Side-chain replacements in a nanobody directed at ribosomal protein uS15

The starting design was a 123-residue nanobody, modelled with all three of its complementarity-determining regions (CDRs) against a largely helical face of the small ribosomal subunit protein uS15 from Tropheryma whipplei. The structures and binding effects described here were all computed, and none can be taken as established without experiment.

Target sequence: MARKLDMDKGAIISEYGLSKGDTGSPEVQIALLTARIARLTQHLKEHSFDHHSRRGLMLMVGRRRRLLSYLHGVDVSRYRAILSNLGLRR

Starting nanobody: QLQLQESGPGLVKPSETLSLTCTVSGGSVSNVLYNWGWIRQPPGKGLEWIGHINFAGITNYNPSLENRVTISVDTSKNQFSLKLSSVTAADTAVYYCARIPITATNPLDPNYRGQGTLVTVSS

Residues are numbered sequentially along each chain, not by an antibody convention. In CDR1, Val32 and Leu33 covered a hydrophobic patch formed by target Tyr16, Leu18, Val28, Ala31 and Ala35. CDR2 placed Phe55 against target Thr34 and Ala35 and also ran along the stretch from Ser84 to Gly87. CDR3 set Ile102 between two target helices. All three loops made hydrogen bonds to target Asn85. Each trial was made from, and compared with, the best design up to that point, called the reference.

The first trial was Ile102Leu/Ala104Thr in CDR3. Ile102 had touched target Glu27, Ala31, Ile82 and Asn85, and both nanobody residues had hydrogen-bonded to Asn85 through their backbones. With the pair in place, predicted binding fell. Leu102 kept its backbone bond and exchanged target Glu27 for Leu86, whereas Thr104 lost its bond and only grazed Ala81 and Asn85. A branched side chain at position 104 may have displaced the backbone, but the two replacements were not separated.

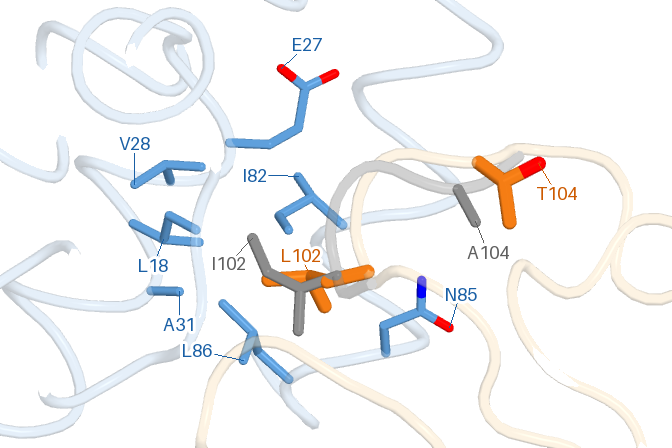
Ile102Leu/Ala104Thr, with old side chains in gray, new ones in orange and target residues, including Glu27, Ala31, Ile82 and Asn85, in blue. Each close-up shows one of several predicted models, with close polar atoms joined by dashes; some don't hold up in repeat predictions, and the text doesn't count them.

The second trial made Asn60Lys in CDR2, where the asparagine had hydrogen-bonded to both the backbone and the side chain of target Ser84. The computed effect on binding was detrimental. Lysine retained only the side-chain bond, and nanobody Asn54 lost its bond to the backbone of target Asn85. In this background, the short amide seemed the better support for the polar contacts of CDR2.

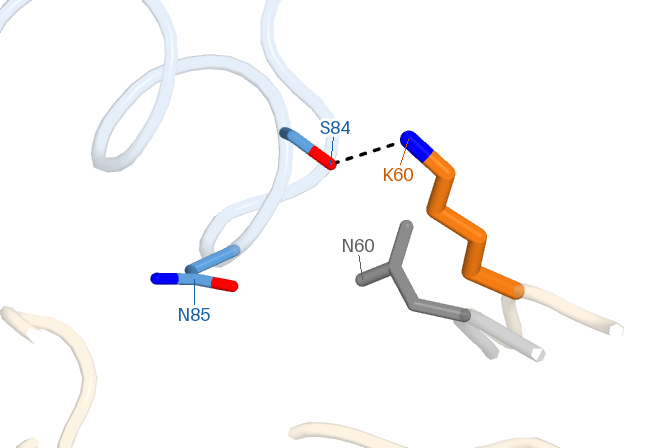
Asn60Lys beside target Ser84 and Asn85.

The third trial, Ile102Trp, replaced the isoleucine lying between target Ala31 and Ile82. Taken on its own, it appeared to disfavor binding strongly in the prediction. The nanobody could no longer be placed reliably on the target, so no new contacts could be assigned. The indole ring was plausibly too large for the space between the helices.

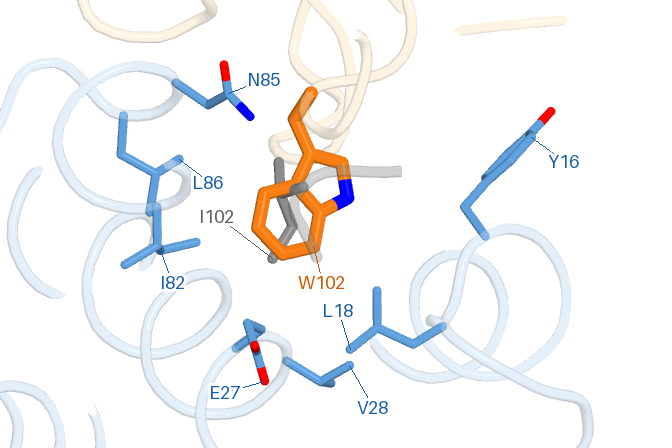
Ile102Trp with target residues including Glu27, Val28, Ile82 and Asn85.

In the fourth trial, Asn35Ser/Asn106Ser, the first asparagine had rested against target Asn85 and hydrogen-bonded to it, while the second had had no stable partner. Predicted binding probably went down. Ser35 scarcely reached Asn85, and Ser106 made no lasting contact. Serine may have been too short at position 35, although the paired edit and the uncertain outcome left this tentative.

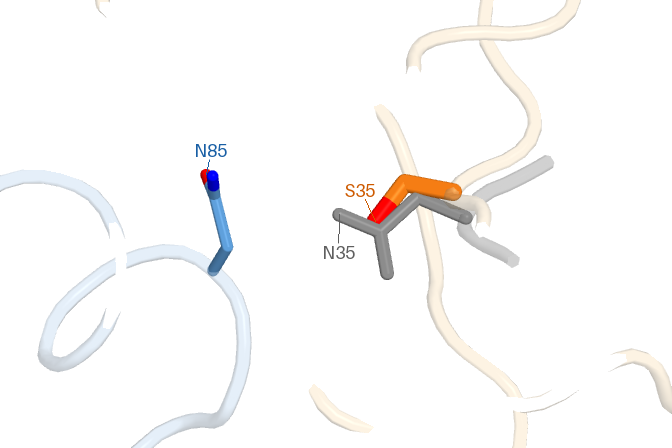
Asn35Ser next to target Asn85.

The fifth trial, Asn54Thr/Asn60His, changed two CDR2 asparagines. Asn54 had bonded to the backbone of target Asn85 and Leu86, and Asn60 to Ser84. The binding prediction was a loss, and no dependable arrangement of the complex emerged. Hydrogen bonds to a backbone require particular distances and angles, which a shorter threonine or a bulkier histidine may have failed to reproduce.

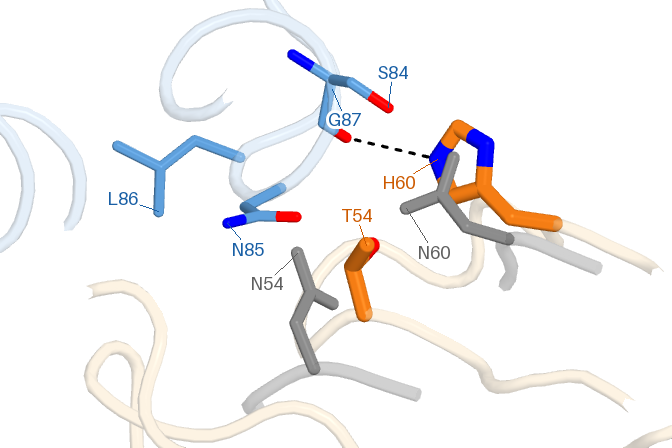
Asn54Thr/Asn60His along target Ser84, Asn85, Leu86 and Gly87.

The sixth trial, Ile102Met, returned to the residue touching target Glu27, Ala31, Ile82 and Asn85. The mutant was expected to bind about as well as the reference, which remained the starting design. Met102 lay against Ile82, Asn85 and Leu86 and preserved the backbone bond to Asn85, while CDR1 traded several contacts for others. A flexible nonpolar chain apparently fitted where tryptophan had not, without offering any advantage.

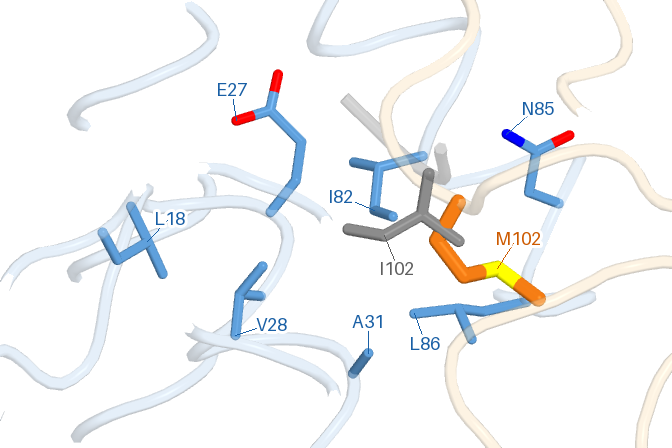
Ile102Met among target residues including Ala31, Ile82, Asn85 and Leu86.

The seventh trial made Ala56Phe in CDR2, at a residue that had had no consistent contact with the target. With phenylalanine in place, predicted binding rose, and this design became the reference. The ring settled against target Thr34, Ala35 and Ala38, taking over the Thr34 contact from nanobody Phe55. These small side chains leave a shallow, mostly nonpolar surface on the helix, which a phenyl ring could probably cover and an alanine could not reach.

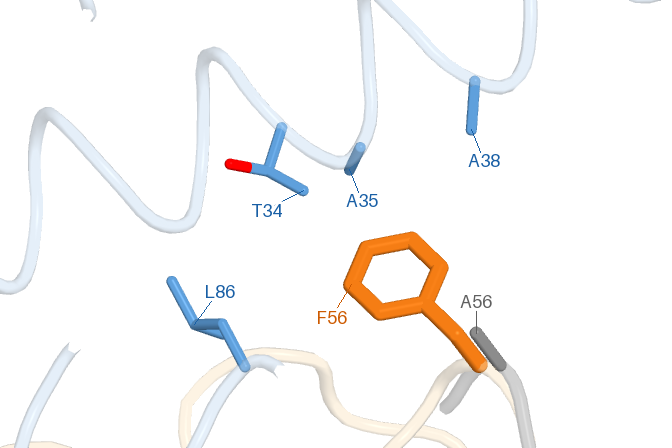
Ala56Phe with target Thr34, Ala35, Ala38 and Leu86.

The eighth trial repeated Asn60Lys on the new reference, in which Asn60 had bonded only to the backbone of target Ser84. The modelled effect on binding was neutral, and the replacement was not retained. Lys60 leaned on Ser84 without a hydrogen bond. Elsewhere, nanobody Ser30 gained contacts with target Asp8, Gly10 and Ala11, and nanobody Asn35 lost its bond to Asn85. The contrast with the second trial suggested that the cost of lysine depended on the surrounding interface.

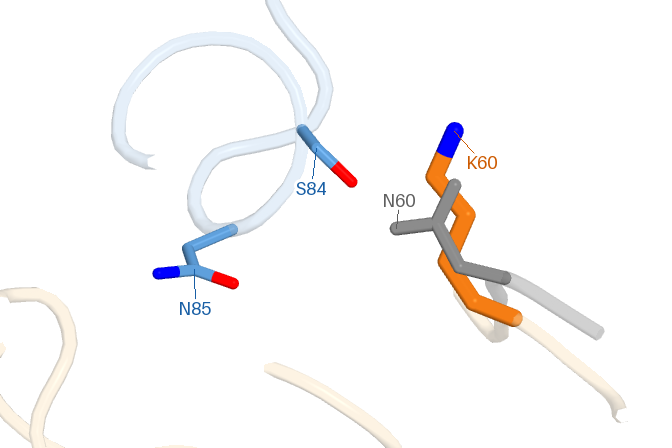
Asn60Lys with target Ser84 and Asn85.

The ninth trial was Thr105Ile, at a CDR3 residue that had lain against target Arg78 and Ala81. By itself, it appeared neutral for predicted binding, and the reference stood. Ile105 kept Ala81 and exchanged Arg78 for Ser77, while the bond from nanobody Asn35 to target Asn85 disappeared. The more hydrophobic side chain seemed to shift the contact along the helix without improving it.

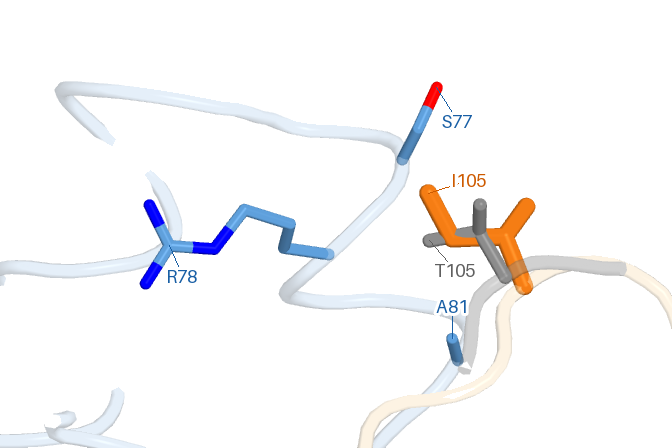
Thr105Ile beside target Ser77, Arg78 and Ala81.

The tenth trial combined Asn35Leu/Leu108Asp. Asn35 had hydrogen-bonded to target Asn85, and Leu108 had made no persistent contact. Computed binding went up, and both replacements were carried forward. Leu35 rested against Asn85, nanobody Asn60 regained its bond to the side chain of target Ser84, and Ile102 exchanged target Glu27 for Leu86. Leucine is close to asparagine in shape, so filling this space may have mattered more than the hydrogen bond. Asp108 did not engage the target, but an indirect contribution could not be excluded.

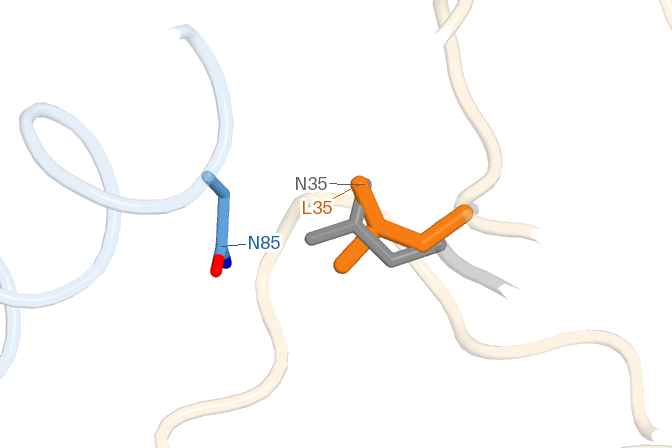
Asn35Leu next to target Asn85.

The eleventh trial was Phe56Asp/Asn106Ser. Phe56 had covered target Thr34, Ala35 and Ala38, whereas Asn106 had had no regular partner. The prediction was a large loss of binding, with no trustworthy placement of the nanobody. The likelier cause was the exchange of an aromatic ring for a short carboxylate, which is costly to remove from water at a nonpolar surface, although this trial did not isolate it.

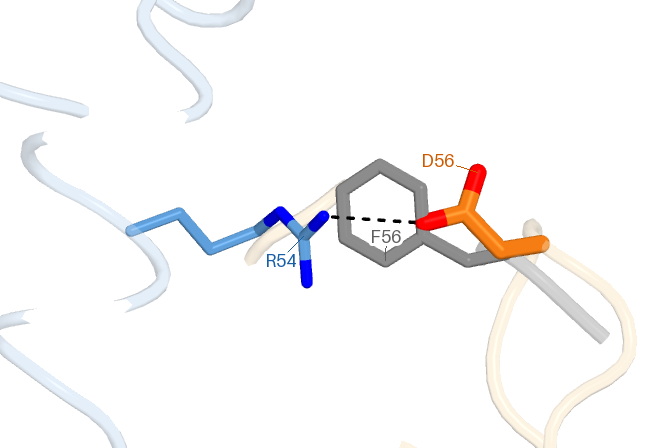
Phe56Asp with target Arg54, the reference nanobody being superimposed on the variant's pose.

The twelfth trial joined Asn60Lys/Ala104Ser. Asn60 had bonded to the backbone and side chain of target Ser84, and the Ala104 backbone to target Asn85. This mutant was expected to bind more tightly than the reference, and it took over that role. Lys60 touched Ser84 without hydrogen bonding, and Ser104 kept the backbone bond that had been lost in the threonine variant. The contacts did not explain the gain. Lysine alone had not helped earlier, but those backgrounds differed, so serine could not be given the credit.

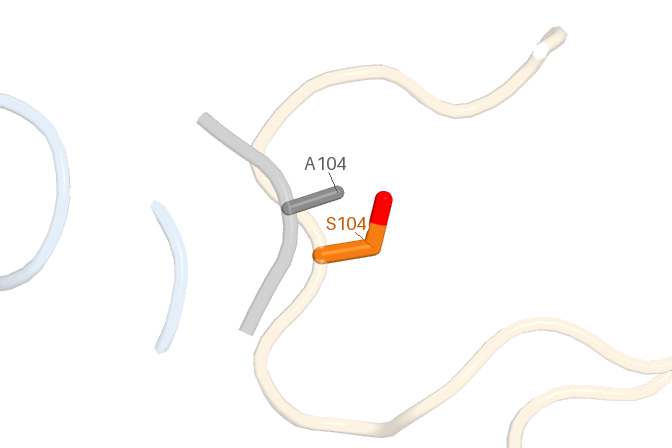
Ala104Ser, with no target residue near enough to be drawn.

The thirteenth trial, Phe56Met/Thr105Ile, replaced the ring on target Thr34, Ala35 and Ala38 together with the threonine on target Arg78 and Ala81. With both in place, modelled binding fell. Met56 only brushed Thr34, Ala38 and Leu86, and nanobody Phe55 picked up contacts with Thr34 and Ala35. Ile105 met Ser77, Arg78 and Ala81. Since Thr105Ile had been neutral on an earlier reference, the loss more probably arose at position 56, where hydrophobicity without a broad, flat face seemed insufficient.

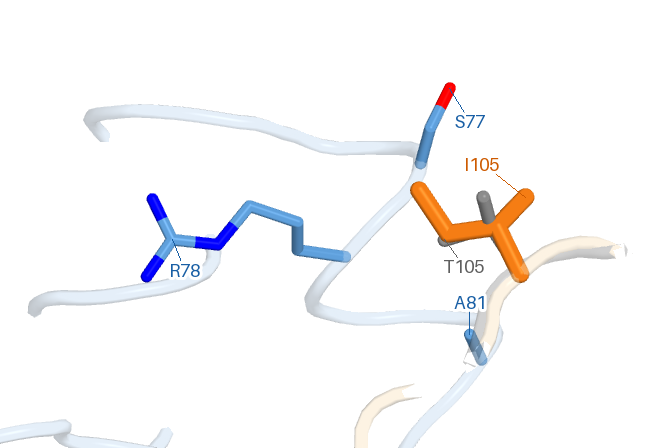
Thr105Ile with target Ser77, Arg78 and Ala81.

The fourteenth trial was Leu35Asn/Phe56Asp, changing the leucine beside target Asn85 and the phenylalanine over target Thr34, Ala35 and Ala38. The predicted effect on binding was severely detrimental. The nanobody adopted a different orientation, in which neither new residue held a contact. Asn35 had been compatible with the original orientation in earlier designs, so aspartate at position 56 was again the more plausible cause.

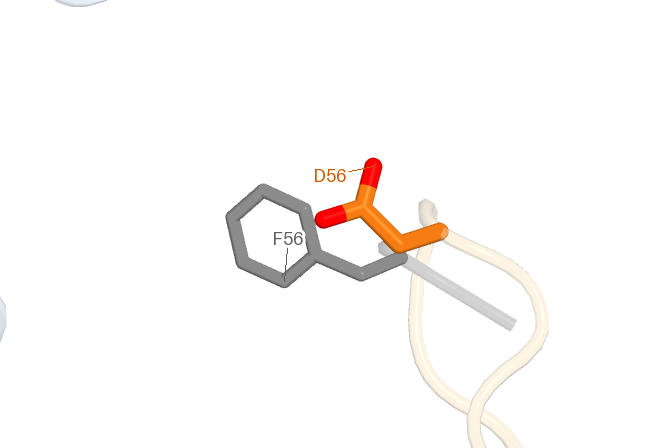
Phe56Asp, with the reference nanobody superimposed on the variant's pose and no target residue near enough to be drawn.

The fifteenth trial made Thr103His in CDR3, where threonine had touched target Glu27. Taken alone, it appeared to leave computed binding unchanged, and it was not kept. His103 met the same glutamate, and nanobody Lys60 gained a hydrogen bond to target Ser84. The position seemed to have room for a larger polar side chain but to draw no benefit from it.

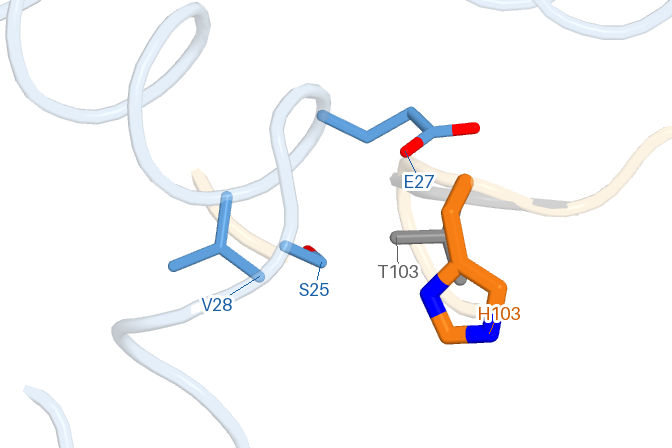
Thr103His near target Ser25, Glu27 and Val28.

The sixteenth trial, Phe56Glu, changed only the residue covering target Thr34, Ala35 and Ala38. Predicted binding went down sharply. The nanobody docked differently, leaving Glu56 in marginal contact with target Arg3 and Lys4. This single replacement supported the reading of both aspartate variants, namely that an acidic side chain could not stand in for the ring on this nonpolar patch.

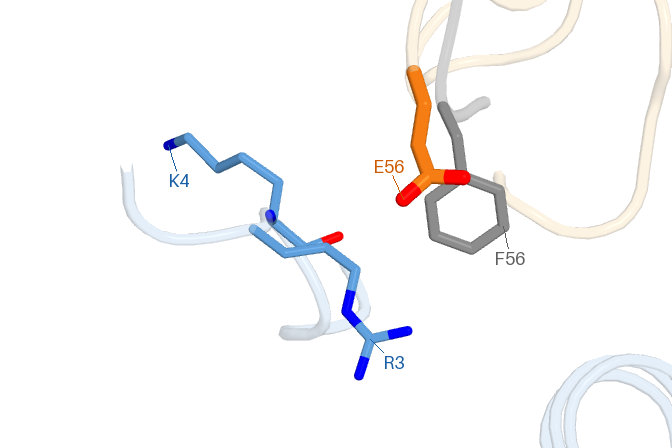
Phe56Glu with target Arg3 and Lys4, the reference nanobody being superimposed on the variant's pose.

The best design overall came from the twelfth trial and carried Asn35Leu/Ala56Phe/Asn60Lys/Ala104Ser/Leu108Asp. It was predicted to bind far better than the starting nanobody, and its interface was modelled with confidence.

Final nanobody: QLQLQESGPGLVKPSETLSLTCTVSGGSVSNVLYLWGWIRQPPGKGLEWIGHINFFGITKYNPSLENRVTISVDTSKNQFSLKLSSVTAADTAVYYCARIPITSTNPDDPNYRGQGTLVTVSS

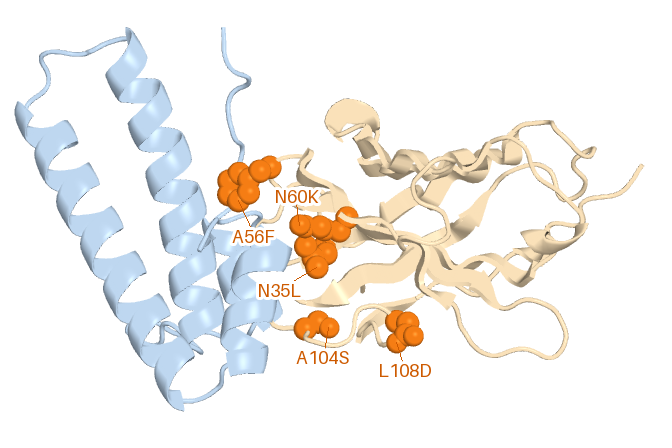
The whole final complex, with the target in pale blue, the nanobody in pale orange and the side chains that differ from the start as orange spheres.

Taken together, the predictions favored a binder that covered the target's nonpolar helical surfaces while keeping hydrogen bonds around target Asn85. The clearest preference was for phenylalanine at nanobody position 56, over target Thr34, Ala35 and Ala38. Position 102 suited a medium-sized nonpolar side chain, isoleucine or methionine, against target Ile82 and Leu86. Nanobody Val32 and Leu33, which were never varied, supplied further hydrophobic contact. The hydrogen bonds came from Asn54 and the backbones of residues 102 and 104. Leucine at 35, lysine at 60, serine at 104 and aspartate at 108 were favored only as members of pairs, while positions 103 and 105 accepted histidine and isoleucine, respectively, without gain.

The predictions argued most strongly against an acidic residue at nanobody position 56 and tryptophan at 102. On the weaker evidence of paired replacements, they also disfavored methionine at 56, leucine at 102 with threonine at 104, threonine at 54 with histidine at 60, and probably a side chain as short as serine at 35.